# Tuning an antibody against a glutaredoxin family protein

The target was a glutaredoxin family protein from Gammaproteobacteria.

Target sequence: MAAAALQLFSRRGCHLCEDFERALQAWLEVHAPGLALEVIDIDGDEDLRKRYNADVPLLMLGDRLVLQYFFESDRMAQVVRQHV

Starting antibody Fv, numbered sequentially along each chain: VH: EVQLQESGPSLVKPSQTLSLTCSVTGDSITRKLWSWIRKFPGNKLEYMGYIHDEDNIYYHPSLKSRISITRDTSKNQYYLQLNSVTTEDTATYYCARDLGDYWGQGTSVTVSS VL: DIVLTQSPATLSVTPGDSVSLSCRASQSVDGNLHWYQQKSHESPRLLIKYTDERASGIPSRFSGSGSGTDFTLSINSVETEDFGMYFCQQLYSSPSTFGGGTKLEIK

Predicted structure:
């Protein structure tokens, strides 16, 4: 019933993370405008920093890993379609 | 059609620097992740690192002190430099895009006196 | 480092058989696990990404499943062009690592 939120684990100053977020937001505006995105700065939480460190960007939908490091529109479409 | 092609020496002496080139056609190296992967005798694969741009380069920790990955966007090429090689660096070297949706043919490099 | 253990090391089959190849991780890779095929004298080819998503152009007889630490590549009705090496790779935690491979060979 409630729409699941996407969580993007990221770091400030990470160029790869910035490119990923830009591509993700553009895709969502066109293909899933009602799906919420929460961007989480892992440096704001010691446990997240320890857990994820250099292994960002990381996109989760609930407990499901969707994408890591680089954005893929085909994978996004598949996961979003399956989740609805 | 995206194609990747490795080039460089097939024989390198111990303590020298291994230098390889990956030439890319059909896509621009200014986008995506461009990797070096090597396959040792015995079918063991090692992910050596990637370049996204000059500010986003990754190196395997065991290689970090002697590896360099660079690019020349005007030639649409990226490069591997591995310093102070030993016989344990004997392998087939591959360049690859992203997850390996495209790979080069591989180049065999032997490190021997 | 996350160690990926593939089993069996060699799998001998007759074309038409269905097979399963195992990849076990030393710790959870949260589904960021990919499968590659490498035939003799060829470069690796991406088969399955993110546990169960077939890469573009890969026949439907290939499928992936698993979660956490236990992953499986399944080939329904093996064809003669399927013989070769199969590797798994995790991209969840640096450094990225590969399994030791499974050789699929004709019986």
């Amino acid at each position: 019933m409630a729409a699941a939120a996407l969580q993007l684990f990221s770091r400030r100053g990470c160029h790869l993370c910035e490119d990923f977020e830009r591509a993700l937001q553009a895709w969502l505006e066109v293909h899933a405008p009602g799906l919420a995105l929460e961007v989480i700065d892992i440096d704001g939480d010691e446990d997240l920093r320890k857990r994820y460190n250099a292994d960002v960007p990381l996109l989760m939908l609930g407990d499901r890993l969707v994408l890591q490091y680089f954005f893929e529109s085909d994978r996004m479409a598949q996961v979003v379609r399956q989740h609805v | 059609e995206v194609q990747l092609q490795e080039s460089g020496p097939s024989l390198v002496k111990p303590s020298q620097t291994l230098s390889l080139t990956c030439s890319v056609t059909g896509d621009s190296i200014t986008r995506k992740l461009w990797s070096w992967i090597r396959k040792f005798p015995g079918n063991k694969l090692e992910y050596m690192g990637y370049i996204h741009d000059e500010d986003n380069i990754y190196y395997h920790p065991s290689l970090k002190s002697r590896i360099s990955i660079t690019r020349d966007t005007s030639k649409n090429q990226y490069y591997l430099q591995l310093n102070s090689v030993t016989t344990e660096d004997t392998a087939t070297y591959y360049c690859a895009r992203d997850l390996g949706d495209y790979w080069g043919q591989g180049t065999s490099v032997t490190v021997s006196s | 480092d996350i160690v990926l253990t593939q089993s069996p090391a060699t799998l001998s089959v007759t074309p038409g058989d269905s097979v399963s190849l195992s990849c076990r991780a030393s710790q959870s890779v949260d589904g960021n696990l990919h499968w590659y095929q490498q035939k003799s004298h060829e470069s690796p080819r991406l088969l399955i990404k993110y546990t169960d998503e077939r890469a573009s152009g890969i026949p439907s007889r290939f499928s992936g499943s698993g979660s956490g630490t236990d992953f499986t590549l399944s080939i329904n009705s093996v064809e003669t062009e399927d013989f070769g090496m199969y590797f798994c790779q995790q991209l969840y935690s640096s450094p990225s690592t590969f399994g030791g491979g499974t050789k699929l060979e004709i019986k």

Every structure and binding change here was computed, not measured in the lab.

## The contacts around Y69 and R75

Step 1 was H:Y50R/L:E53L (H: marks the antibody's heavy chain and L: its light chain; target residues have no prefix). H:Y50, in CDR-H2, only grazed L16. L:E53, in CDR-L2, lay against R75 and Q78 and formed a salt bridge with R75, but sat near the like-charged E72.

Predicted affinity increased, and this became the working design. H:R50 rested on Y69 and hydrogen bonded to it and to the A54 backbone, while L:L53 settled against D74, R75 and Q78. The new hydrogen bonds or relief from repulsion near E72 may have outweighed the lost salt bridge.

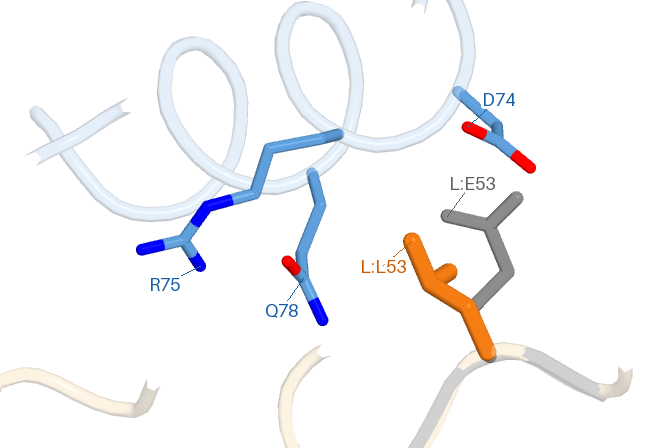
L:E53L beside D74, R75 and Q78, with the old side chain gray, the new one orange and target residues blue. Only one of the repeated predictions is pictured each time, with dashes for its possible hydrogen bonds; only those that persist from model to model count as bonds in the text.

Step 2 tried H:L33V/L:D30E/L:K49R. H:L33, in CDR-H1, leaned on Y69 and F70. L:D30, in CDR-L1, touched R64 and made backbone hydrogen bonds with L65 and R75. The framework residue L:K49 formed salt bridges with E72 and D74.

Relative to the working design, the variant was predicted to bind worse, and it was dropped. L:R49 kept both salt bridges, but H:V33 and L:E30 made only faint contact. Valine was perhaps too short to reach the aromatic rings, and glutamate too long for aspartate's place.

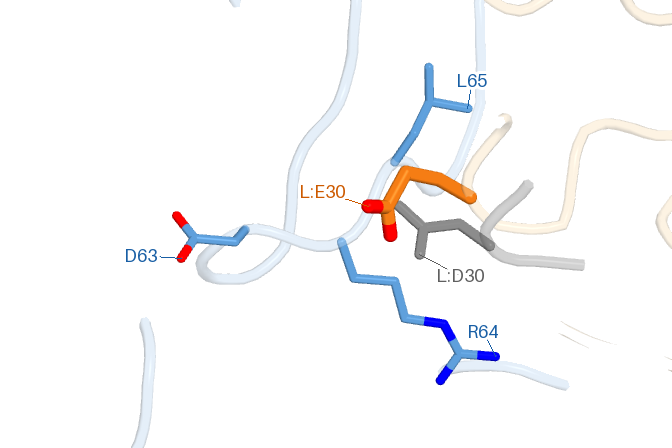
L:D30E near D63, R64 and L65.

Step 3 introduced H:H52W/L:Y50W. H:H52 rested on L16, while L:Y50 lay against L67 and R75 and made a backbone hydrogen bond with Q78.

The complex was expected to be far looser, so the working design stayed. No reliable binding pose emerged. One or both tryptophans may have been too bulky.

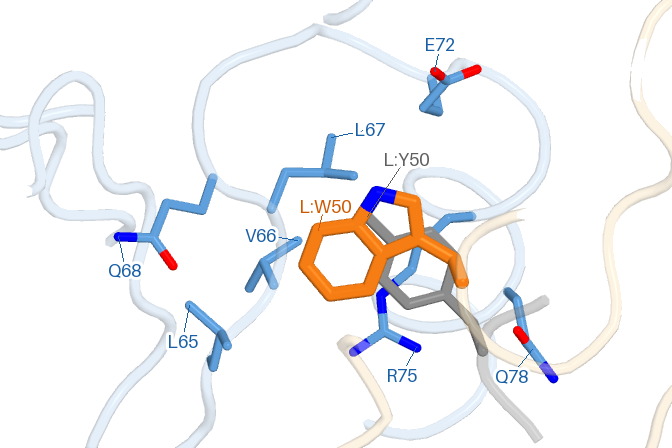
L:Y50W with L67, E72, R75 and Q78.

## CDR-H2 and the light chain's edge

Step 4 combined H:H52R/H:D55E/H:L99R. H:H52 still touched L16, H:D55 had no lasting target contact, and H:L99, in CDR-H3, sat against F70.

The prediction found this beneficial, and all three mutations joined the working design. In a shifted pose, H:R52 lay across L16 and Y69 and hydrogen bonded to the backbones of A54 and V56. H:N56 gained hydrogen bonds to the A54 backbone, D55 and Y69. H:E55 just brushed A54, and H:R99 made no consistent contact. Arginine's long reach to backbone carbonyls was a plausible explanation, though the three mutations were not tested separately.

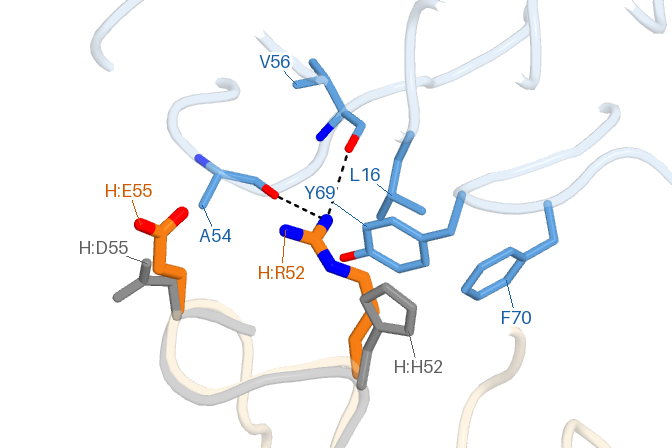
H:H52R and H:D55E with L16, A54, V56, Y69 and F70.

Step 5 tested H:N56W/L:Y50T/L:L53N. H:N56 held those new hydrogen bonds, L:Y50 contacted R75 and Q78, and L:L53 rested on D74 and Q78.

Predicted binding worsened sharply, and the variant was discarded. It could not be placed confidently on the target. Tryptophan may have crowded a polar site, while threonine and asparagine offered less surface to the helix carrying R75.

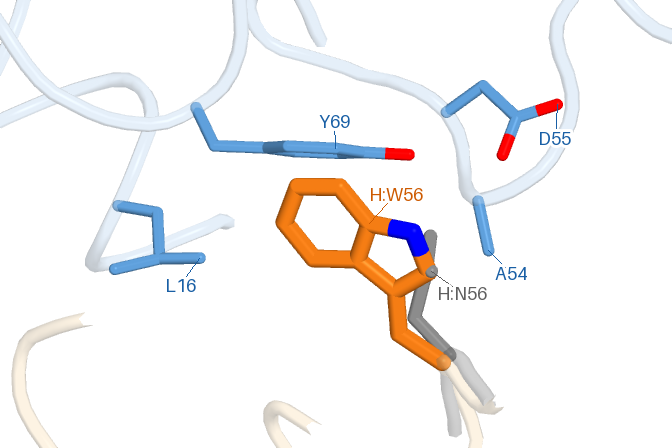
H:N56W with L16, A54, D55 and Y69.

Step 6 made L:D30G/L:D52A. L:D30 by now only skimmed R64 and L65, and L:D52, in CDR-L2, hydrogen bonded to Q78.

Modelled affinity fell far below that of the working design, which was kept. The pose became uncertain. Alanine's side chain could not hydrogen bond to Q78, and glycine may have loosened CDR-L1.

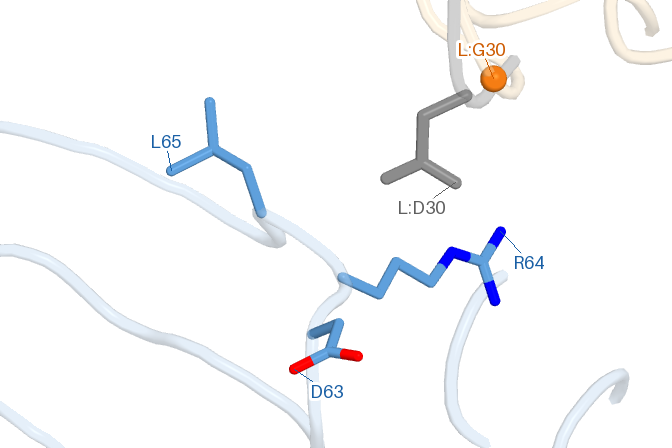
L:D30G near D63, R64 and L65.

Step 7 paired H:R52D/L:D52Y. H:R52 spanned L16, Y69 and the backbones of A54 and V56, while L:D52 held Q78.

This variant was predicted to bind much worse and was set aside, again without a trustworthy pose. Aspartate is short and cannot donate hydrogen bonds to backbone carbonyls as arginine does. Tyrosine may also have been too large beside Q78.

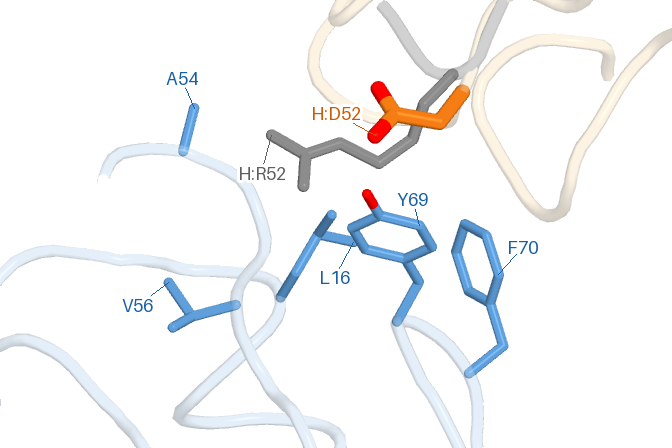
H:R52D with L16, A54, V56, Y69 and F70.

Step 8 was H:N56I/L:D52L, replacing the hydrogen bond partner of A54, D55 and Y69 on one chain and that of Q78 on the other.

The modelled complex was looser, and neither mutation was kept. The pose moved, leaving H:I56 against A54 and L:L52 against Q78. H:R50 gained a salt bridge with D55, but L:K49 lost its bridge with D74. Nonpolar contact apparently did not make up for the lost polar interactions.

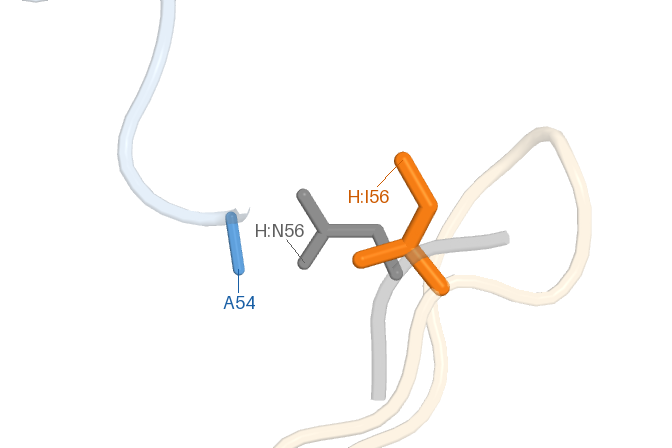
H:N56I beside A54.

Step 9 restored three starting residues with H:R50Y/H:R52H/H:R99L. H:R50 only grazed Y69 at this point, H:R52 touched L16 and Y69 and gripped the A54 and V56 backbones, and H:R99 had no regular partner.

The computed effect was detrimental, so the arginines stayed. H:Y50 hydrogen bonded to Y69 and the A54 backbone, H:H52 moved to H15 and L16, and H:L99 brushed F70. The pose shifted and H:N56 lost its hydrogen bonds, suggesting that the arginines as a group helped position CDR-H2.

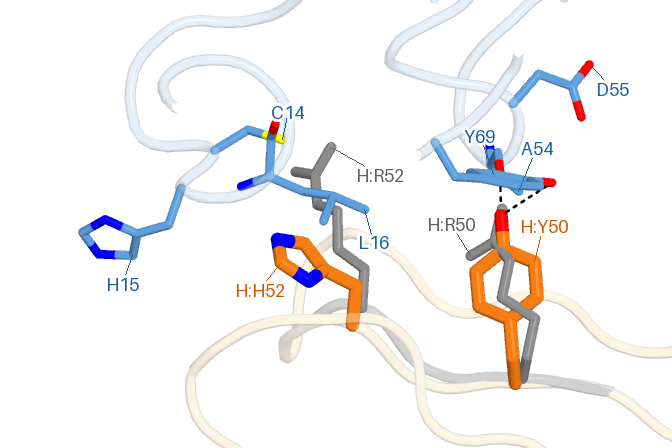
H:R52H and H:R50Y with H15, L16, A54, D55 and Y69.

Step 10 tried H:N56R/L:Y50Q/L:D52H. H:N56 was bonded to A54, D55 and Y69, L:Y50 lay on R75, and both L:Y50 and L:D52 engaged Q78.

Expected binding worsened greatly, leaving the working design unchanged. With no dependable pose, the cause was unclear. All three replacements could form hydrogen bonds, so shape and length may have mattered as much as polarity.

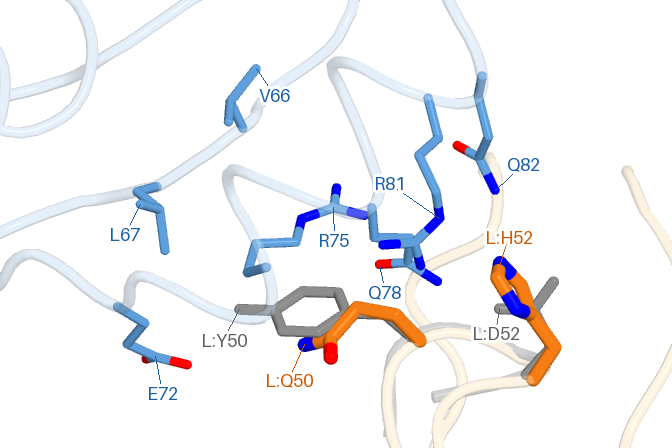
L:Y50Q and L:D52H with L67, E72, R75 and Q78.

## Around F70 and the acidic residues

Step 11 introduced H:R31E/H:L33Y in CDR-H1. H:R31 lightly touched F70, and H:L33 sat against both Y69 and F70.

Predicted affinity decreased steeply, and the pair was rejected. H:E31 ended up near the like-charged D19, H:Y33 touched Y69 but not F70, and H:N56 lost its bonds to D55 and Y69. Repulsion and a poorer fit at the aromatic pair could both have contributed.

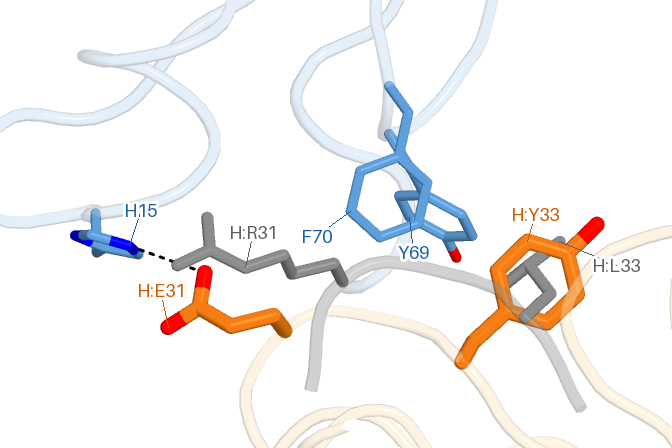
H:L33Y and H:R31E with H15, Y69 and F70.

Step 12 tested H:D53N/L:Y50R. H:D53 made only marginal contact with L16, while L:Y50 contacted R75 and Q78.

The variant was expected to bind far worse and was not carried forward. No convincing pose was found. Arginine at L:50 would have brought a positive charge up against R75, a likely problem, although a role for H:D53N could not be excluded.

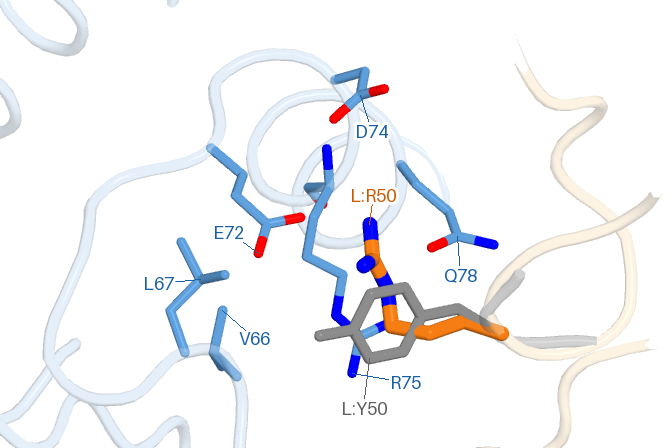
L:Y50R with L67, E72, D74, R75 and Q78.

Step 13 combined H:R31Y/L:D30G. Both old residues were peripheral, with H:R31 brushing F70 and L:D30 brushing R64 and L65.

The predicted complex was looser than with the working design, which stayed. H:Y31 still only skimmed F70, and L:G30 had no steady contact. These small contact changes did not explain the result well. The pose did survive, hinting that L:D30G alone had not caused the larger loss in step 6.

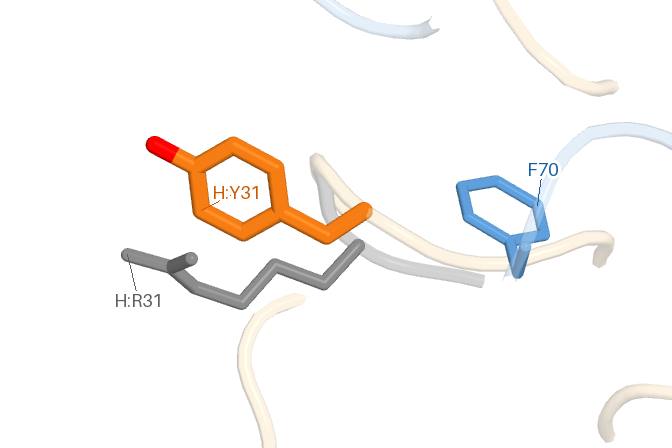
H:R31Y beside F70.

Step 14 made H:R50E/L:K49G. H:R50 was in slight contact with Y69, and L:K49 formed salt bridges with E72 and D74.

The prediction rated this detrimental, and it was dropped. Neither new residue engaged the target consistently, and in the shifted pose H:L33 and H:R52 came away from Y69. Removing two positive charges, and adding a negative one, probably suited this acidic surface poorly.

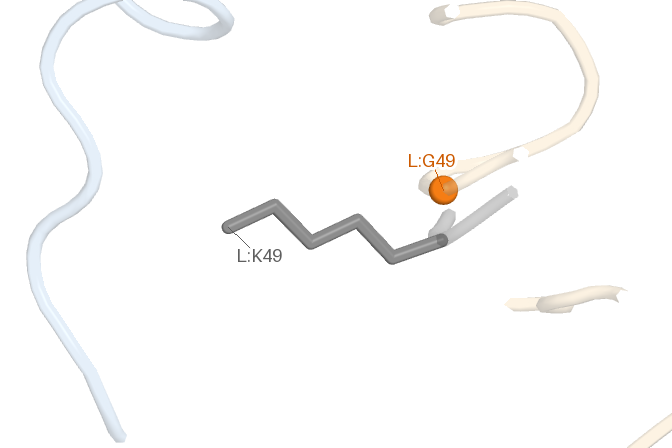
Close-up of L:K49G.

## CDR-H1, CDR-L3 and the D55 site

Step 15 paired H:K32R/L:P95T. H:K32, in CDR-H1, barely reached F70, and L:P95, in CDR-L3, had no stable target contact.

Predicted binding improved, and both mutations entered the working design. H:R32 now lay against F70, as did H:D98. H:R50 gained a salt bridge with D55 and H:R99 reached Y69, although H:R52 and H:N56 lost their bonds to A54. Arginine's flat, charged tip suits an aromatic ring, which may have helped. L:T95 made no lasting contact but could have altered its loop.

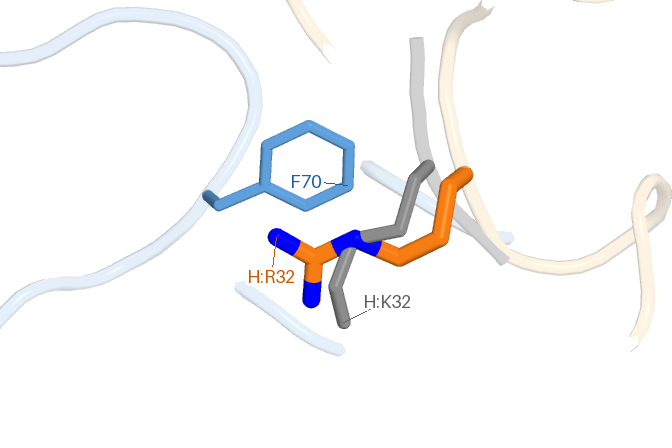
H:K32R beside F70.

Step 16 returned three positions to their starting residues with H:R50Y/H:R52H/L:T95P. H:R50 bound D55 and Y69, H:R52 touched L16 and hydrogen bonded to the V56 backbone, and L:T95 had no target partner.

Computed affinity decreased, so the reversions were not kept. H:Y50 still engaged Y69 and H:H52 still touched L16, but the salt bridge with D55 and the bond to V56 were gone, as was the hydrogen bond from L:S94 to D55. Weaker anchoring around D55 was the likely reason.

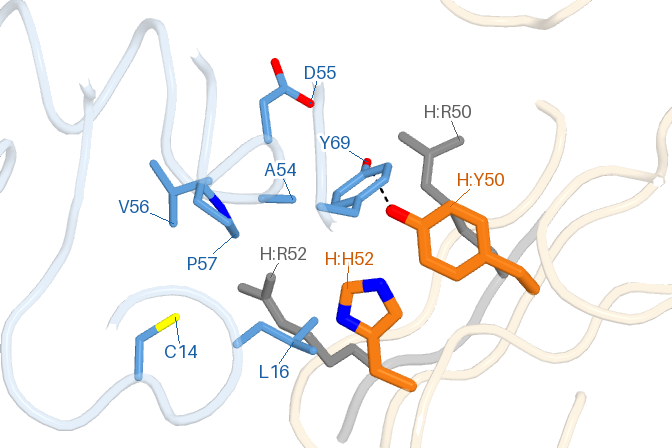
H:R52H and H:R50Y with L16, A54, D55, V56 and Y69.

## What this target wants from a binder

The best design came from step 15 and carried H:K32R/H:Y50R/H:H52R/H:D55E/H:L99R/L:E53L/L:P95T. It had a confidently modelled interface and was predicted to bind far better than the start.

Final design: VH: EVQLQESGPSLVKPSQTLSLTCSVTGDSITRRLWSWIRKFPGNKLEYMGRIRDEENIYYHPSLKSRISITRDTSKNQYYLQLNSVTTEDTATYYCARDRGDYWGQGTSVTVSS VL: DIVLTQSPATLSVTPGDSVSLSCRASQSVDGNLHWYQQKSHESPRLLIKYTDLRASGIPSRFSGSGSGTDFTLSINSVETEDFGMYFCQQLYSSTSTFGGGTKLEIK

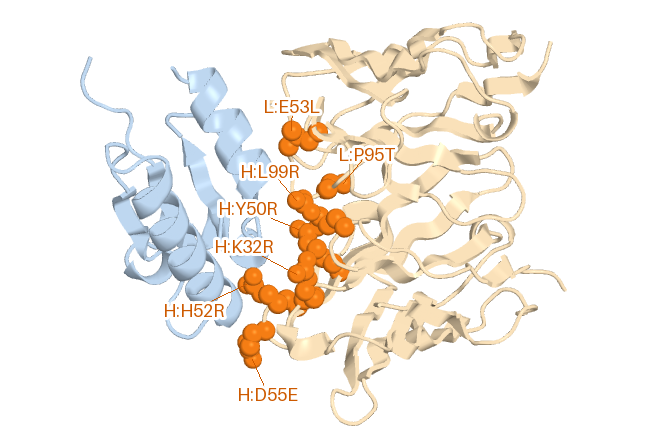
The whole final complex, with the target pale blue, the binder pale orange and side chains that differ from the start as orange spheres.

Mutations always came in groups, so the preferences at single positions remained inferences. On the heavy chain, the predictions favored long, positive hydrogen bond donors: H:R50 for D55 and Y69, and H:R52 for the V56 backbone and contact with L16. They also favored covering the aromatic pair, with leucine at H:33 touching both rings, H:R32 and H:D98 on F70, and H:R99 on Y69 while bonding to Q68.

On the light chain, they favored a positive residue at L:49 for E72 and D74, tyrosine at L:50 against L67, E72 and R75, a short hydrogen bond partner for Q78 at L:52, and leucine at L:53 along the helix. L:D30, L:N32 and L:Y92 held L65, and L:S94 bonded to D55.

The predictions argued against acidic residues at H:31, H:50 and H:52, and against a smaller or bulkier residue at H:33. Every variant that replaced L:Y50, L:D52, L:D30 or H:N56 was predicted to bind worse, with the losses always large when L:Y50 was involved.